The target is an adenylyltransferase/cytidyltransferase family protein from Burkholderiales, and the sequence shown may be one domain of it: MKLSDWSRLGLAELRPIGYTSGVFDFFHLGHAHYLSVCKSYCTTLVVGVDVDELVTARKGTGKPVDSFPVRVESVCRHGAADFVIEMSLSNDEILQKLRPEIYFIPDNRSLSVERLDLLRHLSIELVVVPYTHGISSTLLTGVGRLP
The binder is a 74-residue miniprotein, and its starting sequence is: SKAREAAIKFLEKEAKNLYKQYEELDKFRLAVHDNAKKFSEKELREKKDYYLDTAGEISEKEGTALRGLRILRA

In silico complex, binder last:
Amino acid sequence: MKLSDWSRLGLAELRPIGYTSGVFDFFHLGHAHYLSVCKSYCTTLVVGVDVDELVTARKGTGKPVDSFPVRVESVCRHGAADFVIEMSLSNDEILQKLRPEIYFIPDNRSLSVERLDLLRHLSIELVVVPYTHGISSTLLTGVGRLP
Amino acid sequence: SKAREAAIKFLEKEAKNLYKQYEELDKFRLAVHDNAKKFSEKELREKKDYYLDTAGEISEKEGTALRGLRILRA
Repeated sequence: MKLSDWSRLGLAELRPIGYTSGVFDFFHLGHAHYLSVCKSYCTTLVVGVDVDELVTARKGTGKPVDSFPVRVESVCRHGAADFVIEMSLSNDEILQKLRPEIYFIPDNRSLSVERLDLLRHLSIELVVVPYTHGISSTLLTGVGRLP
Repeated sequence: SKAREAAIKFLEKEAKNLYKQYEELDKFRLAVHDNAKKFSEKELREKKDYYLDTAGEISEKEGTALRGLRILRA
């Protein structure tokens, strides 16, 4: 499901809103677990999916394996995402427009000083999801408490 | 308390069972991928739909368990 009407996200019953973005290529259990963890923190989960051109520029020729429409469908059909956004805007632009309560990143990513400052300015909580350590680490130690 | 600790142990066991289900489903996904030429386009679509729907069902139960653990461990 693509989000084209941002006014629907202003409803109080949809809060807290969580936001994350990614490639979601060849949708696998890591992606499913990641989105499940994100959804467990919020009433509404908004997921950005990278367009093909961004993925190819970052990961090289032959990526992504699944086209953008296929990757969006995989995220939507899985069901944890309440809304899906095409990443034609930067993450910073989305954070400013969406104003979620929570921004999720996987534990193998770090943020620039500029983005950390933006999160602080907008009062957005950063939650780091243990993606690279697998499901058992997350379930035993709790999300956001991993080193 | 004993009740709180028992609830935590129950949810941890549920989470381990759900993880095993994810692992079996991912074996299915990889097997379909590795044997894709043996299937029609319709069959591949049906197998992908099964995988995504099943992953969604597991994820819903996982989300419930994780929320419960976060509350109980607070």

The site on the target combines helical residues (among them Leu29, Ala32, His33, Ser36, Val37, Ser40, Glu73, Ser74, Arg77 and His78) with loop residues, notably Phe26, Phe27, His28 and Ile135. It therefore offers greasy and aromatic patches, exposed backbone and a few charges. The starting binder covers it with two helices. On the first, Tyr22, Asp26, Arg29 and His33 lie along the stretch from Phe26 to His33. On the second, Arg45, Asp49 and Asp53 sit among the charges of Glu73 and Arg77, Tyr51 and Leu52 reach Phe27, Ser59 and Glu62 meet Ser36, His33 and His78, and Leu66, Arg67 and Arg70 extend towards Val37, Ser40 and Tyr41. Every structure and every binding effect described here is computed, not measured. The reference is the best design so far, and each new design alters it.

The first design carries two mutations on the second helix, leucine in place of Ala55 and arginine in place of Gly56. Ala55 only grazes the target's Ala32 and His78, and Gly56 only grazes His78. Here is the call for the pair, as a prediction: binding is up. Leu55 now packs against Phe27 and Ala32, and Arg56 lies against His78. The likely reason is added side-chain surface where there was almost none, though the two contributions cannot be separated. Both mutations are carried into the reference.

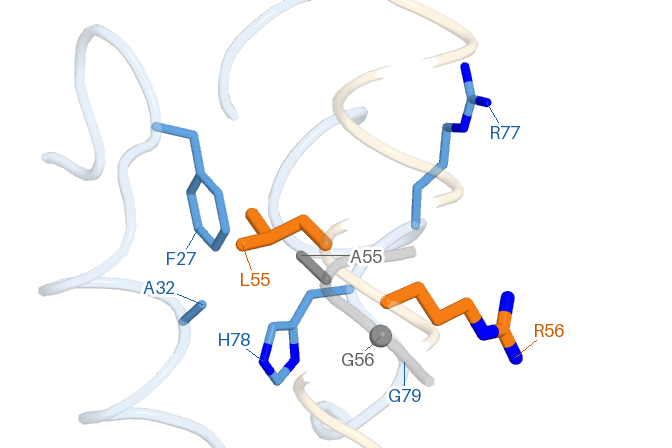
Leucine in place of Ala55 and arginine in place of Gly56, with the old side chains in gray, the new ones in orange and the target's Phe27, Ala32, Arg77, His78 and Gly79 in blue. Each close-up shows one of several predicted models, with close polar atoms joined by dashes; the description keeps to bonds found in a majority of the models.

The next design has tyrosine in place of Arg70, near the end of the second helix. Arg70 hydrogen-bonds through its side chain to both the backbone and the side chain of the target's Ser40, and packs on that residue. Against the reference, the Tyr70 variant loses heavily on predicted affinity. Tyr70 makes no lasting contact with the target. Tyrosine lacks arginine's charge and most of its hydrogen-bonding capacity, which probably explains the lost hold on Ser40. The reference is unchanged.

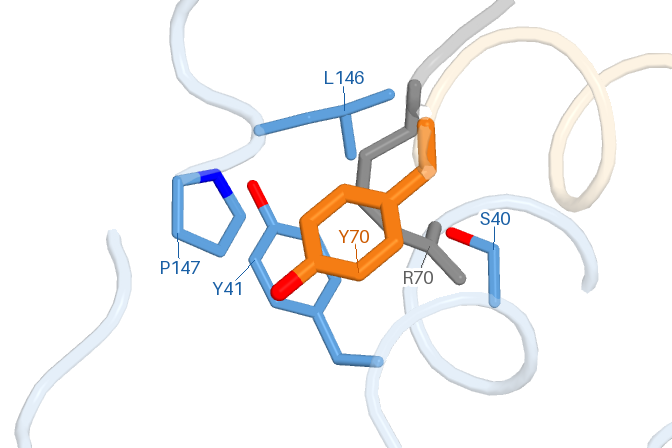
Tyrosine in place of Arg70, with the target's Ser40, Tyr41, Leu146 and Pro147.

Two mutations come together in the following design: arginine in place of Lys48 and tryptophan in place of Arg73. Lys48 brushes the target's Val70, while Arg73 has no steady partner. Predicted affinity after this double change stands below that of the reference, which is kept. Yet contacts are gained: Arg48 bonds to the backbone of Val70, to Ser74 and to Glu73, the last as a salt bridge, and Trp73 packs on Leu140 and Gly142. Arg48 also comes close to Arg77, and this like charge may cost something, but the contacts do not settle the matter or show which mutation is responsible.

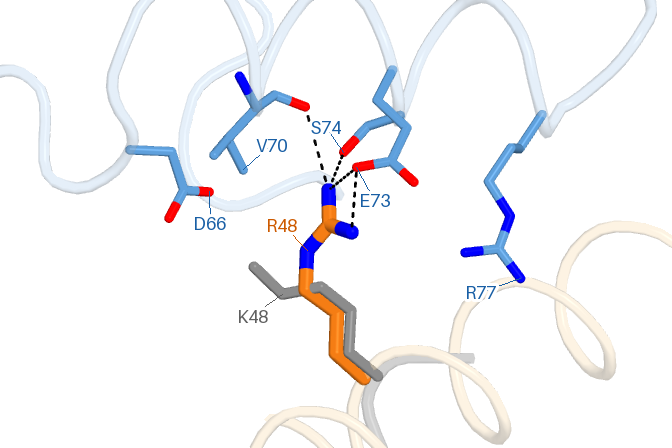
Arginine in place of Lys48, with the target's Asp66, Val70, Glu73, Ser74 and Arg77.

On the first helix, lysine now stands in place of Arg29. The arginine hydrogen-bonds to the backbone of the target's Phe26 and packs on Phe26 and His28. With lysine there, the association of this binder with the target seems, in the prediction, to deteriorate badly. Lys29 still packs on Phe26 and bonds to the backbone of Phe27, but contact with His28 is gone, as is the salt bridge between the binder's Arg45 and the target's Glu73. Positive charge alone is apparently not enough; arginine's larger, flatter head group probably matters. The reference keeps Arg29.

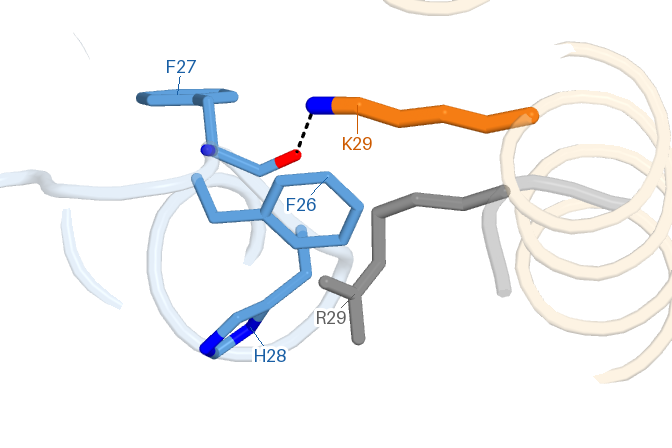
Lysine in place of Arg29, with the target's Phe26, Phe27 and His28.

Alanine in place of Asp53 is the next mutation. Asp53, on the second helix, forms a salt bridge with the target's Arg77. My guess, from the prediction, is that alanine weakens binding. Ala53 merely grazes Arg77, and the Arg45 salt bridge with Glu73 disappears as well. An uncharged methyl group cannot answer the arginine's positive charge, which is the probable cause. Asp53 stays in the reference.

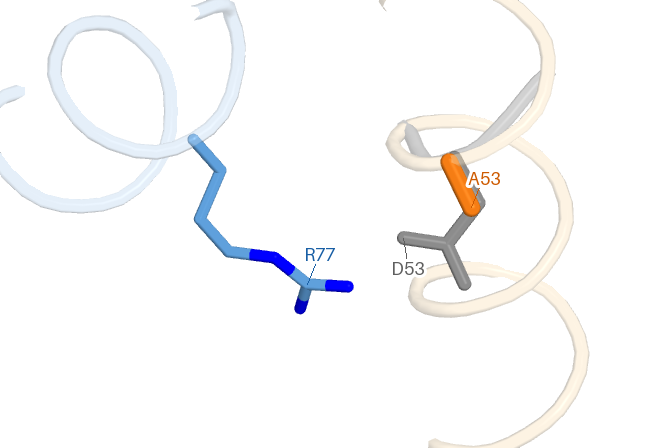
Alanine in place of Asp53, with the target's Arg77.

Position 29 then receives phenylalanine in place of Arg29, whose contacts with Phe26 and His28 are as before. The logged outcome for phenylalanine at 29: binder predicted to be much looser than the reference. The binder shifts on the target. Phe29 still packs on Phe26 but loses His28 and the hydrogen bond to the backbone, and Arg45 again loses Glu73. An aromatic ring can meet Phe26, but it probably cannot replace arginine's polar contact. The reference remains.

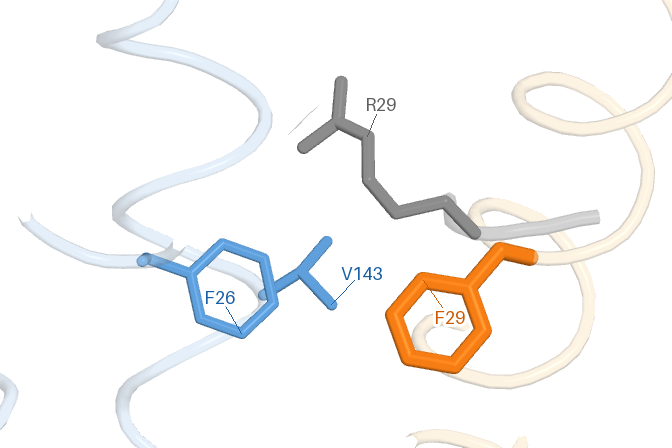
Phenylalanine in place of Arg29, the old binder laid onto the new pose, with the target's Phe26 and Val143.

Glutamine in place of Leu69 alters a residue of the second helix that has no steady contact with the target. Here is the predicted call for this mutation: binding is down. Gln69 does little more than graze Gly142, while the binder's Tyr19 gains a contact with Leu139. Nothing in these contacts explains the loss. The reference retains Leu69.

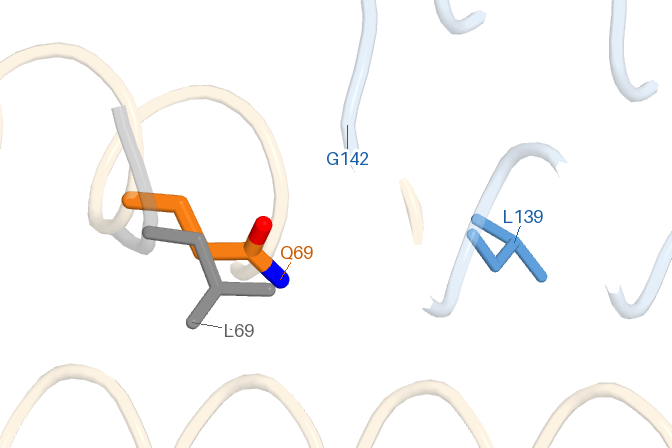
Glutamine in place of Leu69, with the target's Leu139 and Gly142.

Leucine in place of Glu62 changes the middle of the second helix, where the glutamate hydrogen-bonds to the target's His33 and packs on it. Against the reference, the Leu62 variant roughly ties on predicted affinity. The binder shifts, and Leu62 packs on Leu29 and Leu139. Elsewhere Tyr22 gains a bond to the backbone of Leu29, while Ser59 loses its bond to His78. New greasy contact perhaps offsets lost polar contact. The mutation is not carried forward, and Glu62 stays.

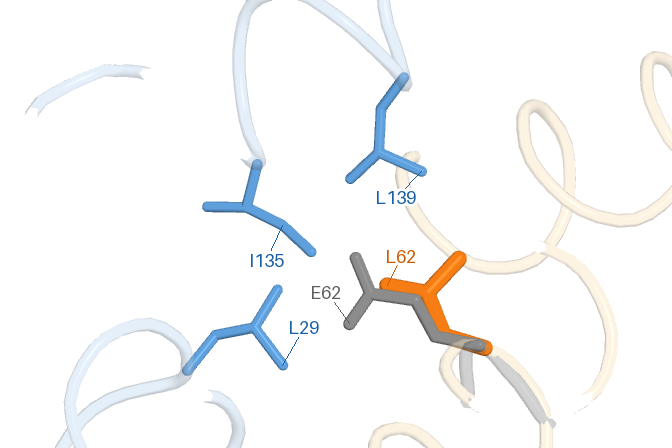
Leucine in place of Glu62, the old binder laid onto the new pose, with the target's Leu29, Ile135 and Leu139.

The next design places tryptophan in place of Lys48, which still only brushes the target's Val70. Predicted affinity after this mutation stands above that of the reference. Trp48 packs on Phe26 and Phe27, although Leu30 gives up its contact with Phe26. A large aromatic side chain beside two phenylalanines is a natural match, and probably the source of the gain. Trp48 enters the reference.

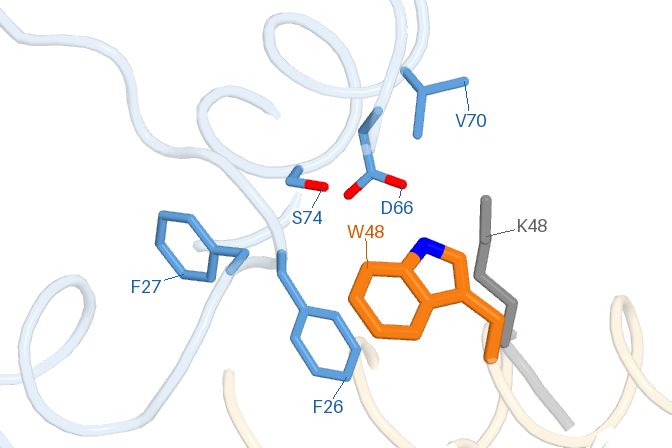
Tryptophan in place of Lys48, with the target's Phe26, Phe27, Asp66, Val70 and Ser74.

Glu62, still bonded to the target's His33, is now replaced by phenylalanine. With Phe62, the association of this binder with the target seems, by prediction, to deteriorate sharply. The binder shifts once more; Phe62 packs on Leu29 and Ile135, but Asp26 loses Leu29 and Arg29 loses His28. The larger ring may fit only by disturbing its neighbors. Glu62 remains in the reference.

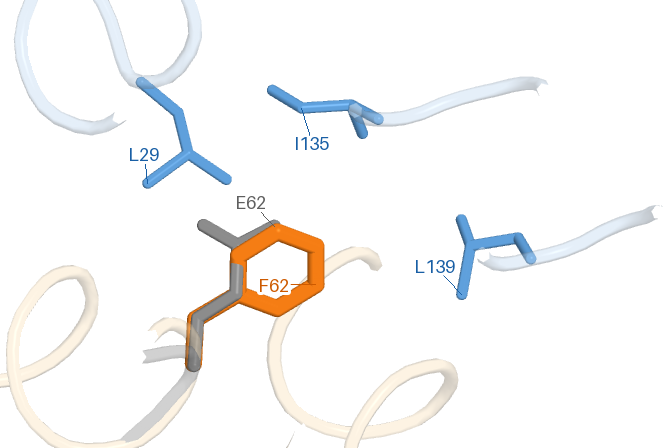
Phenylalanine in place of Glu62, the old binder laid onto the new pose, with the target's Leu29, Ile135 and Leu139.

Tryptophan in place of Tyr22 affects the first helix, where the tyrosine packs on the target's Leu29. My guess, again from the prediction, is that this mutation weakens binding greatly. Trp22 keeps the contact with Leu29, but on the second helix Ser59 loses packing on His78, Leu66 on Ser36 and Arg67 on Ser40. The extra bulk possibly props the second helix away. The reference keeps Tyr22.

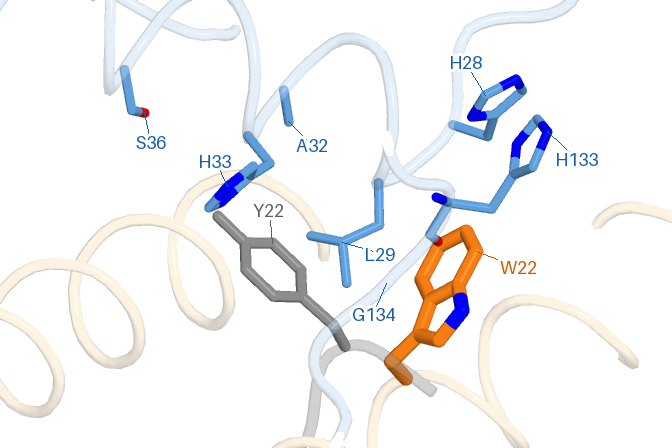
Tryptophan in place of Tyr22, with the target's His28, Leu29, Ala32, His33, Ser36, His133 and Gly134.

Two phenylalanines come next, one in place of Glu23 and one in place of Arg56. Glu23 has no steady contact with the target, whereas Arg56 packs on His78. The logged outcome for the pair: binder predicted to be far looser than the reference. The model does not place this variant reliably, so there are no new contacts to interpret, and the loss cannot be assigned to either mutation. Glu23 and Arg56 both stay.

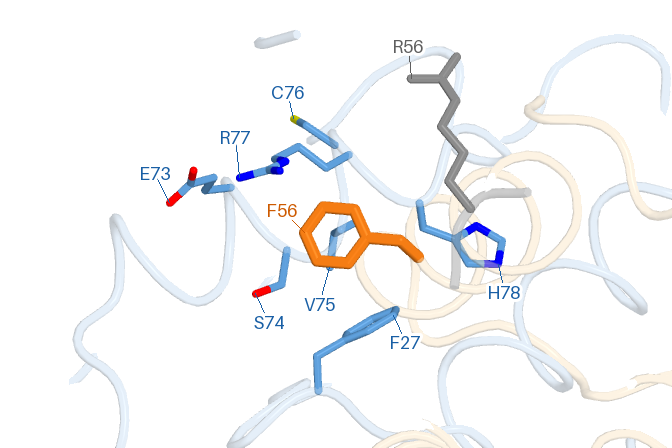
Phenylalanine in place of Arg56, the variant laid onto the earlier design's pose, with the target's Phe27, Glu73, Ser74, Val75, Cys76, Arg77 and His78.

Asparagine in place of Tyr22 tests the same contact with the target's Leu29 using a small polar side chain. Here is the predicted call for asparagine: binding is far down. No trustworthy placement emerges, so contacts cannot be compared. Asparagine offers neither the ring nor much greasy surface to Leu29, which is a plausible reason. Tyr22 is retained.

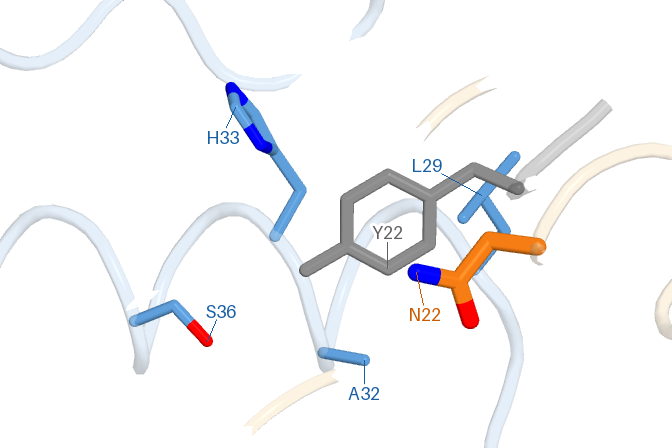
Asparagine in place of Tyr22, with the target's Leu29, Ala32, His33 and Ser36.

Lysine in place of Arg29 returns, now alongside Trp48. Arg29 still bonds to the backbone of the target's Phe26 and packs on Phe26 and His28. Against the reference, the Lys29 variant loses by a wide margin on predicted affinity. This time its placement is too uncertain for contacts to be read, but the result agrees with the earlier lysine design. Arg29 stays in the reference.

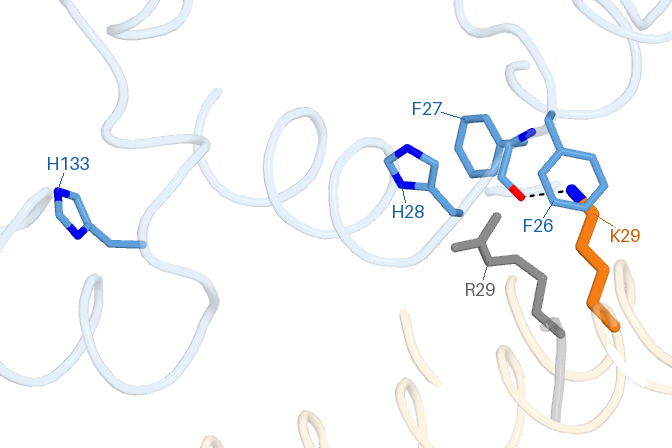
Lysine in place of Arg29, with the target's Phe26, Phe27, His28 and His133.

Glutamine in place of Leu30 alters a first-helix residue that just reaches the target's Phe26. Predicted affinity after this mutation stands far below that of the reference. Gln30 touches Phe26 as lightly as leucine does, so the contacts do not account for so large a drop. A polar group near a phenylalanine is a poorer match, but that is at most part of the answer. Leu30 remains.

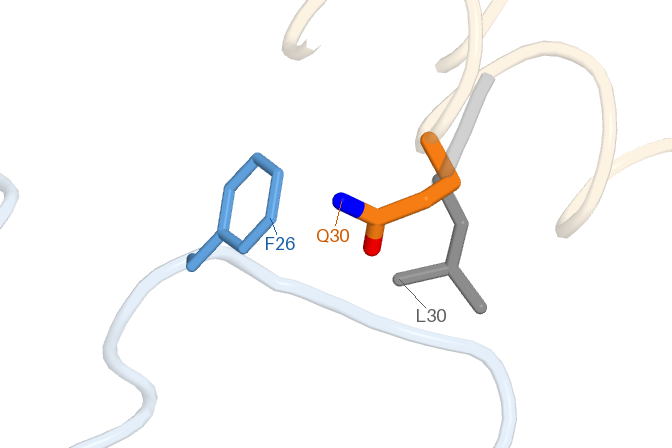
Glutamine in place of Leu30, with the target's Phe26.

On the second helix, tryptophan then stands in place of Gly63, which has no steady contact with the target in the reference. With Trp63, the association of this binder with the target seems, in the prediction, to improve. The new side chain packs on Ser36, Lys39, His78, Gly79 and Ala80. Arg67 gains bonds to the backbone of Lys39 and Cys42, despite lying near the like charge of Lys39, while Leu66 loses Ser36. The broad surface of tryptophan, where glycine has no side chain, probably explains the gain. Trp63 joins the reference.

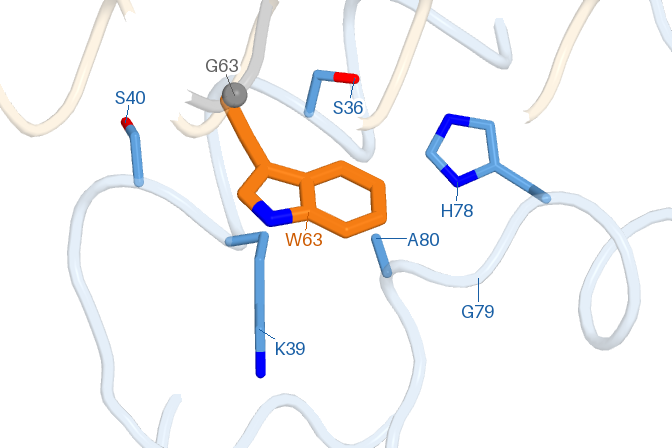
Tryptophan in place of Gly63, with the target's Ser36, Lys39, Ser40, His78, Gly79 and Ala80.

Phenylalanine in place of Arg29 is modelled once more, now with Trp48 and Trp63 present. The arginine's contacts with the target's Phe26 and His28 are intact beforehand. My guess, on the predicted evidence, is that phenylalanine weakens binding severely. The binder shifts, and Phe29 packs on the target's Arg145 instead. Tyr19 and Tyr22 gain His33, but Trp48 loses Phe26 and Leu52 loses Ser74. Loss of arginine's polar hold on the Phe26 backbone is again the likely reason. The reference stands.

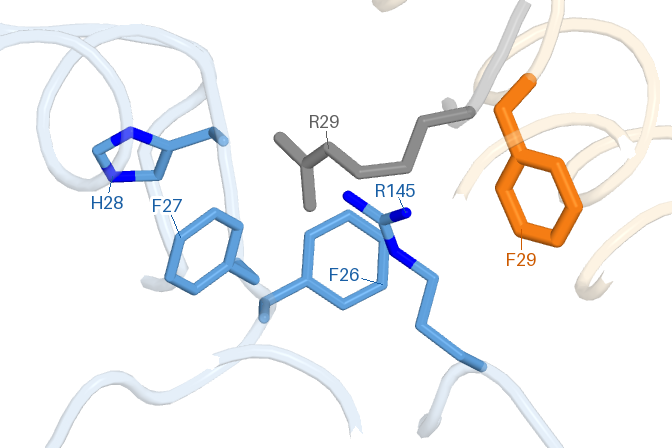
Phenylalanine in place of Arg29, with the target's Phe26, Phe27, His28 and Arg145.

The best design overall is thus the one with Trp48, Leu55, Arg56 and Trp63, predicted to bind far better than the starting binder: SKAREAAIKFLEKEAKNLYKQYEELDKFRLAVHDNAKKFSEKELREKWDYYLDTLREISEKEWTALRGLRILRA

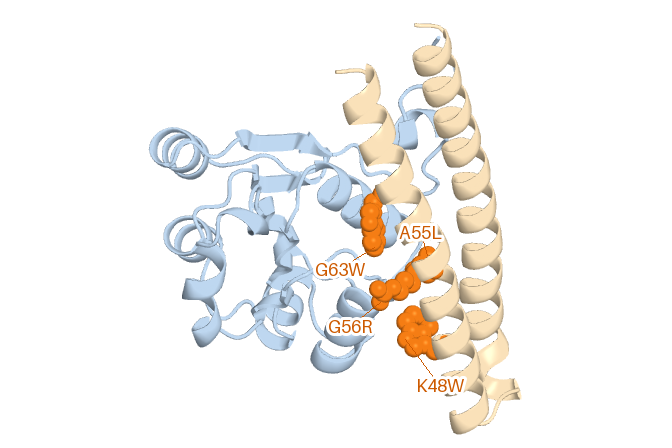
The whole final complex, target in pale blue and binder in pale orange, with the side chains that differ from the start as orange spheres.

Taken together, the predictions favor a binder that meets each part of this site with its own chemistry. Around Phe26 and His28, position 29 needs arginine: lysine and phenylalanine each fail there in two backgrounds. Position 22 favors tyrosine against Leu29, since both a larger ring and a small polar group lose heavily. Tryptophan suits position 48, beside Phe26 and Phe27, and position 63, where it covers the surface from Ser36 to Ala80. Leucine at 55 and arginine at 56 help as a pair, with their separate shares unknown. Aspartate at 53 should stay to answer Arg77, and arginine at 70 to hold Ser40. Position 62 tolerates leucine in place of glutamate but not, in a later background, phenylalanine. Leucine is also favored at 30 and 69, although the contacts do not show why. What the predictions advise against is removing these polar anchors, adding bulk where a side chain already fits, and counting new contacts as proof of a gain: the design with Arg48 and Trp73 makes several and still falls behind.